# Mutating a nanobody against an ATP-binding cassette protein

The target was an ATP-binding cassette domain-containing protein from Actinomycetes.

Target sequence, possibly a single domain: MPVELTALGHRFGSEPWLFRAMDFTFREGAVYALTGPSGSGKSTLLGILAGWIAPTEGSVVTRRDRSATWVFQNPHGVPGRSALDHVALPRLARGAAPDVADEEARHLLDRFALGHVASREFRALSGGEAQRLMLARAIASDPEILLIDEPTAQLDPTTGDTVNAVIGELSRDDTVVIVATHDTRTRDACSAVLDLGRFSPQVEE

Starting nanobody, numbered sequentially along the chain: QLQLVESGGGLVQAGGSMRLSCAASRNIDPYMVGWHRQAPGKQRELVAKIFDGETSYADSVKGRFTISRDNTKNTVYLQMNSLKVEDTAVYYCAAKASGLDGTYWGQGTQVTVSS

A model of the two together, with the target as the first chain:
């Protein structure tokens, strides 16, 4: 099901509008890059799509049981739990048998080049490993709407390419994927672009 | 399932102070936790949030409100000082984990600021 923005605008208090008069439709089967200059409201729009922030004006329309999975820019997990446990949890929560959940989690870890840290506790992961783990967990939840905030911001270029390849493959038939990014390589891995700069009212110096 | 229960609301005179508590049913450490409020006739707005030791605030409350977390009690607090009539609202605690579905919401607690 699509996610429709109608005349969407947001600002905080009396601050200048971050964006305004935004009409846009996010569809399943595509991965959208949400782009724009720093401060254009990329993370704010993700928060609106997640239902965390009410827009100042306009609306977001989706099906009634919309559920969004939101991967934050800074990773944070349960320090004493293994990487494998983090990725298996969404499958277990939906009723998968433990052996099935673990097997699927190992495959996802491998896709993110994390197979070698499956038994490692979250606290012992590097920042880049932790970020990739949060993405693997999000995919394991099989979300209807997947919101990803700056997935490569703390990654070296080679590791970033691994992440971008997996992001590009997320164009499944029933998932709306939206990726906020400054990274042109991430943008190029996506199938469509929403440039917030086009909806920003002129901002005086 | 994570359960959140707010407490500490009530009636207070303008200029006064009040502390709200959000008690979680289990370890809150991996969650982004926010205080939201909804005034009569207005949309719910994020007032303050805390994640990974970092805090942020709506401009309307910056300098007056402080969000904090006590992991030993699985509780998040909102200290509200220099209260104004426009701070009158139902205040909700919300928690969201990165990469998991949904947001957990509390039932809300009424804060009424009289002049």
């Amino acid at each position: 099901m699509p996610v429709e923005l109608t005349a969407l605008g947001h600002r905080f208090g009396s601050e200048p509008w971050l964006f305004r008069a935004m009409d846009f439709t996010f569809r399943e089967g595509a991965v959208y890059a949400l782009t724009g200059p720093s401060g254009s409201g990329k993370s704010t729009l993700l928060g609106i799509l997640a239902g965390w922030i009410a827009p100042t004006e306009g609306s977001v329309v989706t099906r009634r049981d919309r559920s969004a999975t939101w991967v934050f820019q800074n990773p944070h997990g349960v320090p004493g739990r293994s990487a494998l446990d983090h990725v298996a949890l969404p499958r277990l929560a939906r009723g998968a048998a433990p052996d099935v959940a673990d097997e699927e989690a190992r495959h996802l870890l491998d896709r993110f080049a994390l197979g070698h840290v499956a038994s490692r506790e979250f606290r012992a992961l590097s920042g880049g490993e932790a970020q990739r783990l949060m993405l693997a967990r999000a995919i394991a939840s099989d979300p209807e709407i997947l919101l990803i905030d700056e997935p490569t911001a703390q990654l070296d270029p080679t590791t970033g390419d691994t992440v971008n390849a997996v992001i590009g493959e997320l164009s499944r038939d029933d998932t709306v994927v939206i990726v906020a990014t400054h990274d042109t390589r991430t943008r190029d891995a996506c199938s469509a672009v929403l440039d917030l700069g086009r909806f920003s009212p002129q901002v005086e110096e | 399932q994570l359960q959140l229960v707010e407490s500490g609301g009530g009636l207070v005179q303008a200029g006064g102070s009040m502390r709200l508590s959000c008690a979680a049913s289990r370890n809150i450490d991996p969650y982004m936790v926010g205080w939201h409020r909804q005034a009569p006739g207005k949309q719910r707005e994020l007032v303050a949030k805390i994640f990974d030791g970092e805090t942020s605030y709506a401009d309307s409350v910056k300098g007056r409100f402080t969000i904090s977390r006590d992991n030993t009690k699985n509780t998040v607090y909102l200290q509200m000082n220099s209260l104004k009539v426009e701070d009158t609202a139902v205040y909700y605690c919300a928690a969201k984990a990165s990469g998991l579905d949904g947001t957990y919401w509390g039932q809300g607690t009424q804060v009424t600021v009289s002049s």

Nothing here was measured; every structure and outcome is a prediction.

Round 1. Ala97→Ser added a hydroxyl in the binder's CDR3 loop, where alanine had only grazed target Trp70 and Phe72. The binder's predicted hold loosened greatly, and the starting design remained the parent sequence. The variant could not be placed reliably on the target, a loss that alanine's slight contacts did not explain.

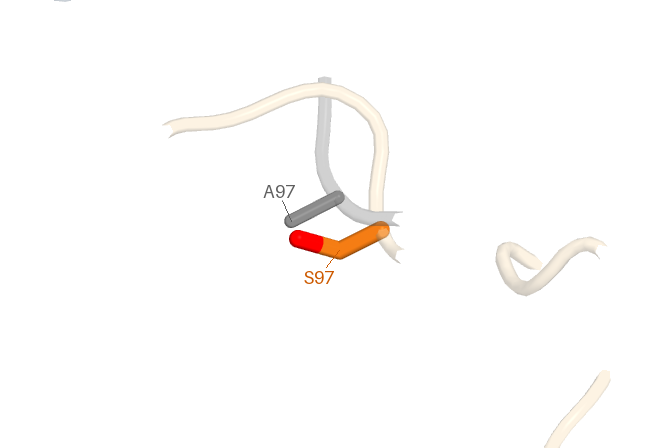
Ala97→Ser, with the old side chain gray and the new one orange; target residues, blue in close-ups, lie too far away to be drawn here. These views use one predicted model apiece and draw its polar contacts as dashes; the text goes by what most predictions agree on, which may be fewer bonds.

Round 2. Thr103→Phe put an aromatic ring in place of a CDR3 threonine that lay against target Trp52. The variant was expected to bind far less avidly than the parent sequence and was dropped. No dependable complex emerged, perhaps because the space beside the tryptophan was too tight for a ring.

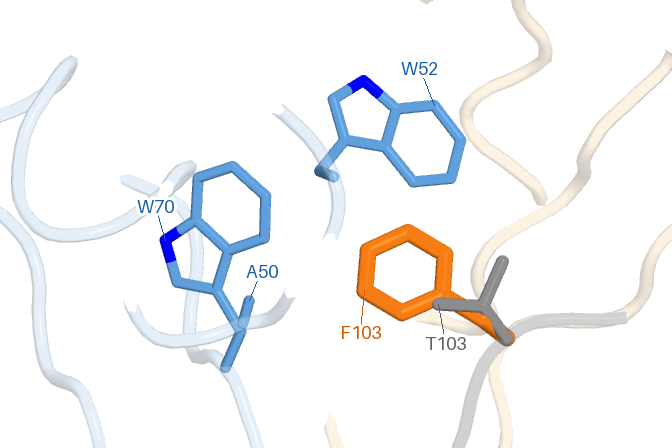
Thr103→Phe laid onto the parent's pose, with target Ala50, Trp52 and Trp70.

Round 3. Met32→Asp in CDR1 came with Asp52→Leu in CDR2. The methionine had rested on target Trp52, Trp70 and Phe72, while the aspartate had hydrogen-bonded to target His76. In predicted binding, the parent sequence had a large advantage and was kept. The variant's position was uncertain. Burying a charge among aromatic rings or losing a hydrogen bond could each have been costly.

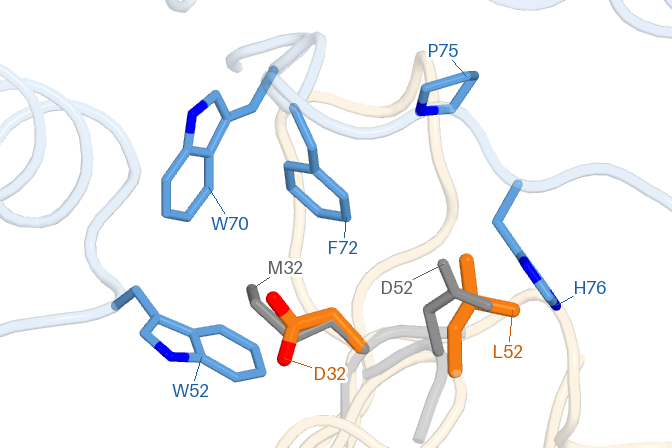
Met32→Asp and Asp52→Leu laid onto the parent's pose, with target Trp52, Trp70, Phe72 and His76.

Round 4. Val33→Leu lengthened a CDR1 residue that only brushed target Trp52. The computed effect on binding was about nil, so valine stayed. Leucine made similarly marginal contact, which probably explained the tie. Elsewhere, binder Asp101 switched its hydrogen bond from target Thr69 to Ser67, and binder Asp29 lost one to target His76.

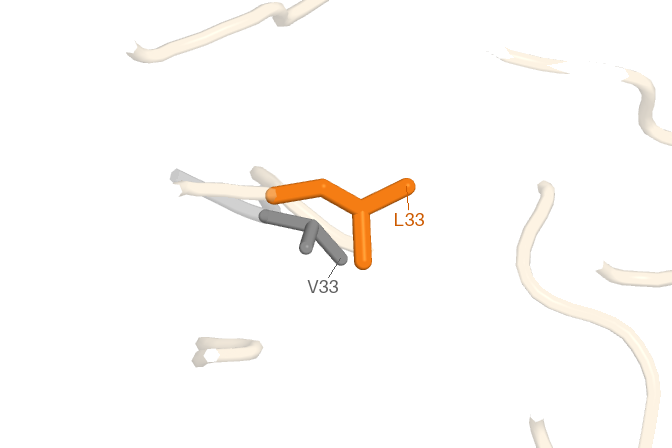
Val33→Leu, with no target residue near enough to be drawn.

Round 5. Gly102→Lys introduced a long, positive side chain where CDR3 skimmed target Ser67 and Ala68. The mutation was predicted to reduce affinity sharply and was discarded. There was no trustworthy pose to inspect. Glycine takes little room and allows unusual backbone angles, and the loop may have needed either property.

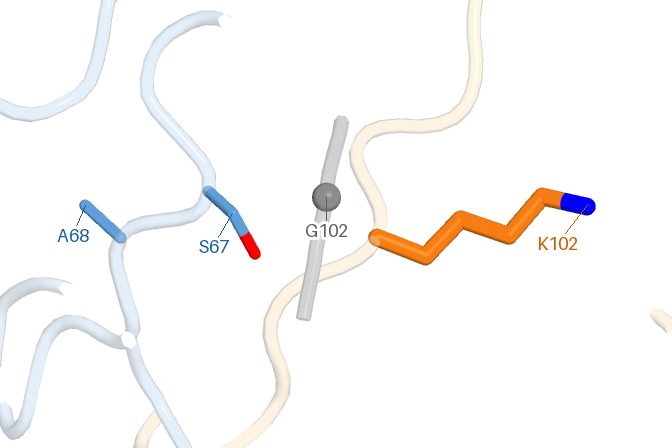
Gly102→Lys, with target Ser67 and Ala68.

Round 6. Ala97→Phe enlarged the CDR3 alanine at the fringe of target Trp70 and Phe72. The modelled grip became much weaker, and the parent sequence stood. No convincing binding mode was found. Since both serine and phenylalanine fared badly, a small nonpolar residue here may have helped shape the loop.

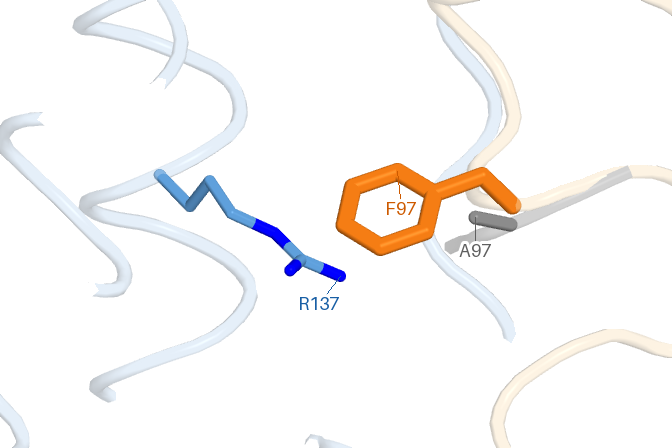
Ala97→Phe laid onto the parent's pose, with target Arg137.

Round 7. Gly99→Ser altered a CDR3 residue whose backbone hydrogen-bonded to the backbone of target Trp70, in a strand. The variant was expected to bind much less tightly than the parent sequence, so glycine stayed. Its contacts could not be established, but even a small side chain might have kept the two backbones from pairing.

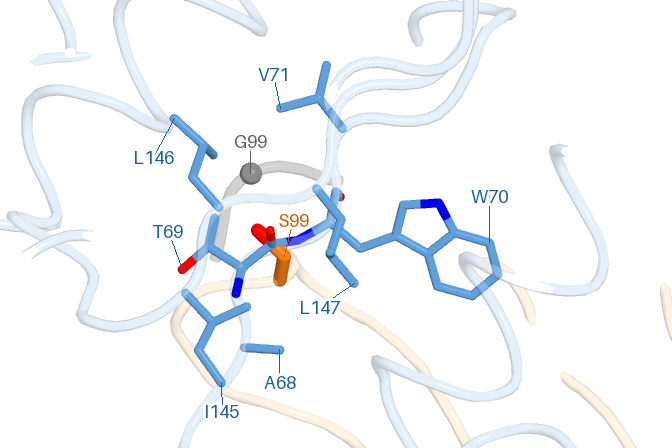
Gly99→Ser laid onto the parent's pose, with target residues including Ala68, Thr69, Trp70 and Val71.

Round 8. Pro30→Ser replaced a rigid CDR1 residue that leaned on target Val78. Predicted binding was roughly a tie, leaving the parent sequence in place. Serine lay against target His76 instead. Binder Leu100 gained contact with target Leu89, and binder Asp101 a hydrogen bond to target Ser67. Meanwhile, binder Asp29 lost a hydrogen bond to target His76, and binder Phe51 lost contact with target Asn74. These changes may have cancelled out.

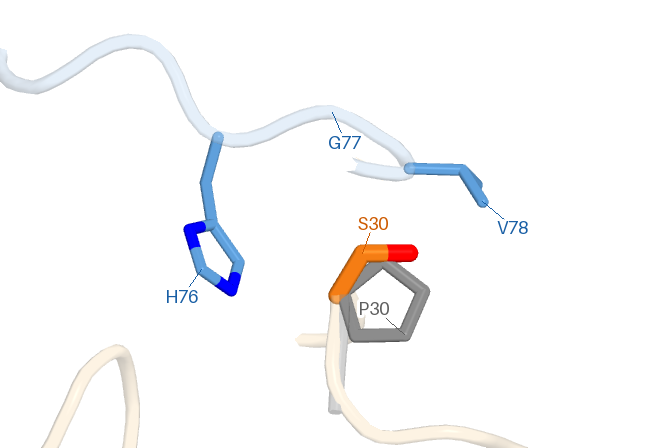
Pro30→Ser, with target His76, Gly77 and Val78.

Round 9. Glu54→Asp shortened a CDR2 residue in faint contact with target Asn74, while Gly102→Val added bulk near target Ser67 and Ala68. The computed effect on binding was strongly unfavorable, and neither was kept. The complex could not be modelled with confidence. Round 5 made the loss of glycine the likelier cause, although Glu54→Asp was not tested alone.

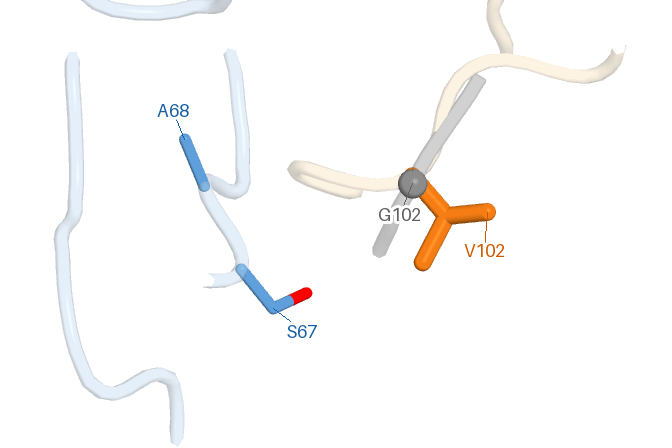
Gly102→Val laid onto the parent's pose, with target Ser67 and Ala68.

Round 10. Met32→Leu was paired with Phe51→Glu. The methionine had touched target Trp52, Trp70 and Phe72, and the CDR2 phenylalanine had covered target Phe72, Asn74 and His76. Predicted affinity fell steeply, and the pair was set aside. No reliable pose resulted. Branched leucine may have fitted less well than flexible methionine, or glutamate may have been costly to strip of water.

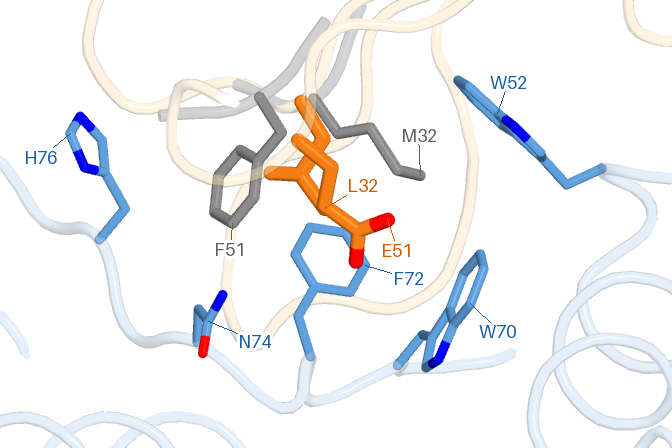
Met32→Leu and Phe51→Glu laid onto the parent's pose, with target Trp52, Trp70, Phe72, Asn74 and His76.

Round 11. Ser98→Tyr and Asp101→Arg both changed CDR3. The serine had nestled against target Phe72, hydrogen-bonded to that residue's backbone, and bonded through its own backbone to target Arg137. The aspartate had hydrogen-bonded to target Thr69. The predicted hold slackened severely, so the parent sequence stayed. The variant found no well-defined position; crowding by tyrosine and the charge reversal were both plausible causes.

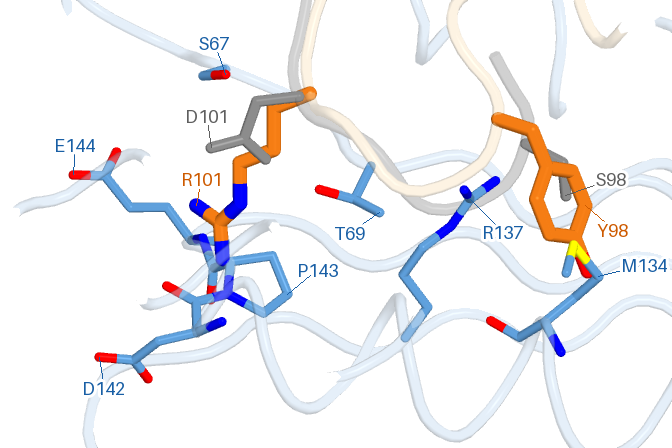
Ser98→Tyr and Asp101→Arg laid onto the parent's pose, with target residues including Ser67, Thr69, Met134 and Arg137.

Round 12. Pro30→Leu and Phe51→Leu replaced the proline on target Val78 and the ring on target Phe72, Asn74 and His76. The variant was expected to bind more avidly and became the parent sequence. Binder Leu30 spanned target His76, Gly77 and Val78, while binder Leu51 kept contact with target Phe72 and His76. Binder Asp52 and Ser98 also settled against that histidine, although binder Asp29 lost its hydrogen bonds to it and binder Gln43 left target Ala54. Closer packing around this target loop probably outweighed the losses, but neither mutation could be credited alone.

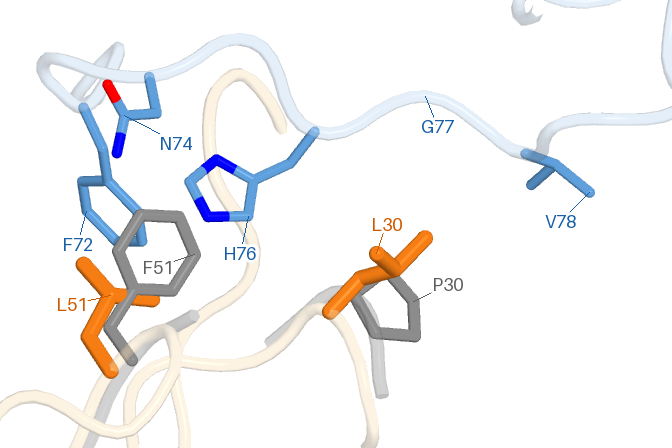
Pro30→Leu and Phe51→Leu, with target Phe72, Asn74, His76, Gly77 and Val78.

Round 13. Leu100→Lys gave a positive charge to the CDR3 position lying against Arg137, in a target helix. The binding prediction heavily favored the parent sequence, which was retained. New contacts could not be assigned, but lysine may have sacrificed nonpolar packing and been repelled by the arginine.

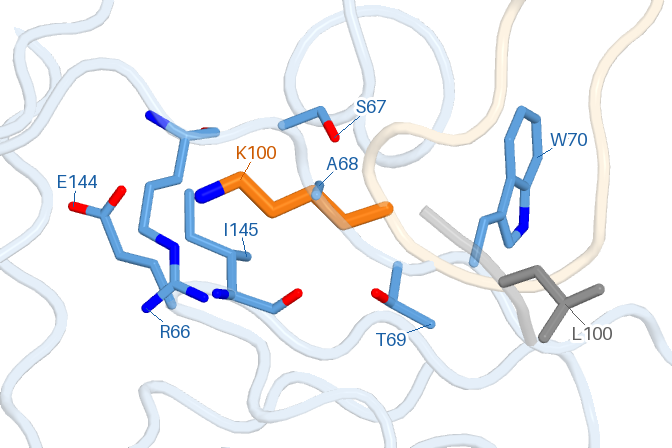
Leu100→Lys laid onto the parent's pose, with target residues including Arg66, Thr69, Trp70 and Glu144.

Round 14. Ser98→Trp put the largest side chain where serine had touched target Phe72 and His76 and hydrogen-bonded with target Phe72 and Arg137. The modelled effect on binding was highly unfavorable, and the mutation was dropped. No credible complex was obtained. As with tyrosine, the ring was probably too large to sit so near the target's backbone.

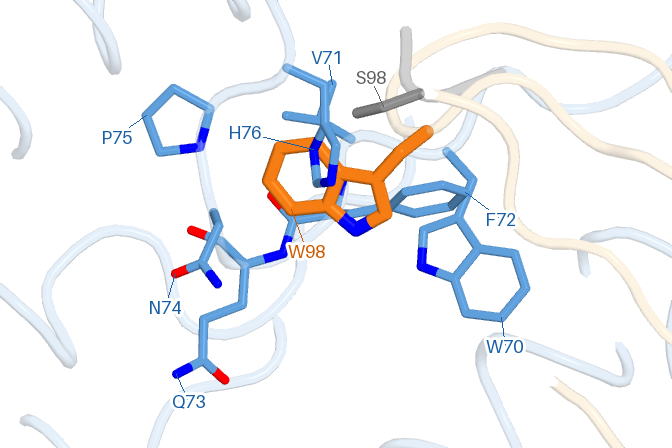
Ser98→Trp laid onto the parent's pose, with target residues Trp70 through His76.

Round 15. Ser98→Asn offered an amide in place of the same serine, beside target Phe72, His76 and Arg137. The mutation was predicted to enhance affinity and joined the parent sequence. Asparagine preserved serine's contacts and added hydrogen bonds to target His76 and the backbone of target Asn74. An amide can both donate and accept hydrogen bonds, and this one apparently reached new partners without crowding them.

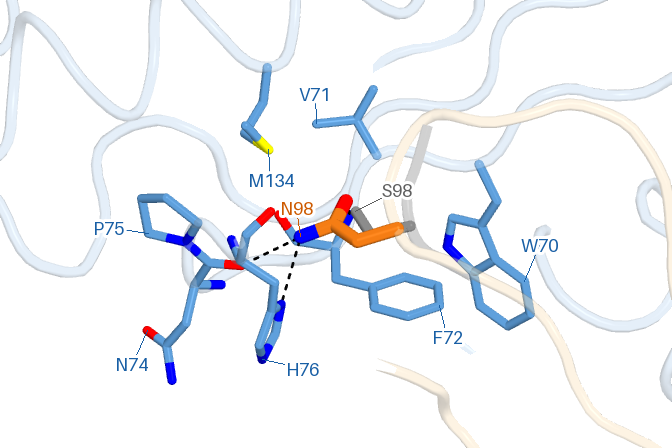
Ser98→Asn, with target residues including Phe72, Asn74, His76 and Met134.

Round 16. Leu100→His exchanged the leucine against target Arg137 for a polar ring. The computed hold loosened greatly, so leucine stayed. The binder's placement became unreliable. Histidine is mostly neutral, so charge repulsion alone was unlikely to explain both this result and lysine's; the loss of a well-fitting nonpolar side chain could account for both.

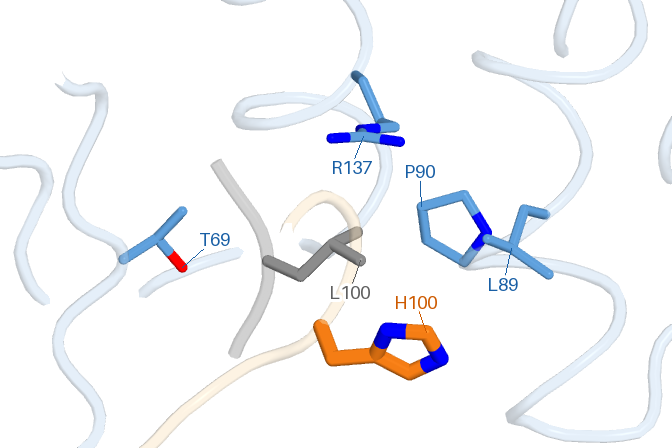
Leu100→His laid onto the parent's pose, with target Thr69, Leu89, Pro90 and Arg137.

Round 17. Leu51→Glu placed a carboxylate where CDR2 met target Phe72 and His76. The variant was expected to bind far less avidly than the parent sequence and was rejected. It yielded no dependable pose. Phenylalanine and leucine had both served here, whereas both glutamate variants fared badly, suggesting that this patch needed a nonpolar partner.

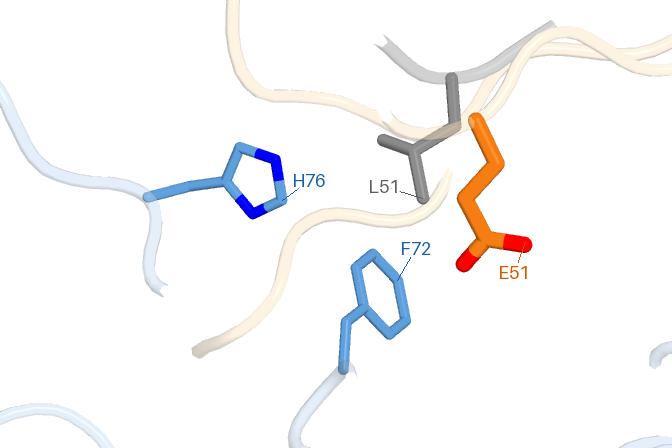
Leu51→Glu laid onto the parent's pose, with target Phe72 and His76.

The best design overall came from round 15 and carried Pro30→Leu, Phe51→Leu and Ser98→Asn. Its interface was modelled with confidence, and its predicted binding was far better than the starting nanobody's.

Final sequence: QLQLVESGGGLVQAGGSMRLSCAASRNIDLYMVGWHRQAPGKQRELVAKILDGETSYADSVKGRFTISRDNTKNTVYLQMNSLKVEDTAVYYCAAKANGLDGTYWGQGTQVTVSS

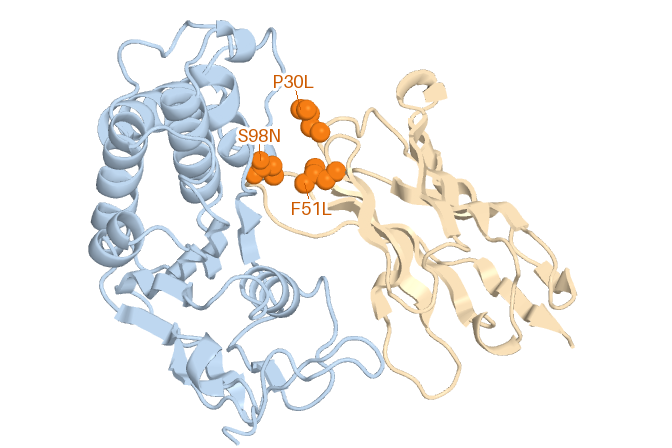
The whole final complex, with the target pale blue, the binder pale orange and the side chains that differ from the start as orange spheres.

The predictions favored a binder that covered the target's aromatic patch of Trp52, Trp70 and Phe72. In the final model, binder Met32 touched all three rings and binder Lys96 both tryptophans, while binder His36, Leu46, Ala94 and Thr103 gathered around target Trp52. Along the target loop from Phe72 to Val78, the preferred combination was nonpolar leucine at binder positions 30 and 51, with a compact, hydrogen-bonding asparagine at 98. All three met target His76, as did binder Asp52.

The rest of CDR3 did best unchanged. Binder Lys96, Gly99 and Asp101 hydrogen-bonded to the target strand at Ala68, Trp70 and Thr69, respectively, and binder Leu100 lay against target Arg137. The predictions argued against enlarging binder Ala97, Gly99 or Gly102, against aromatic rings at 98 or 103, and against charged or polar replacements at 51 and 100. Evidence for keeping binder Met32, Asp52 and Asp101 was weaker, because each was changed only alongside another mutation.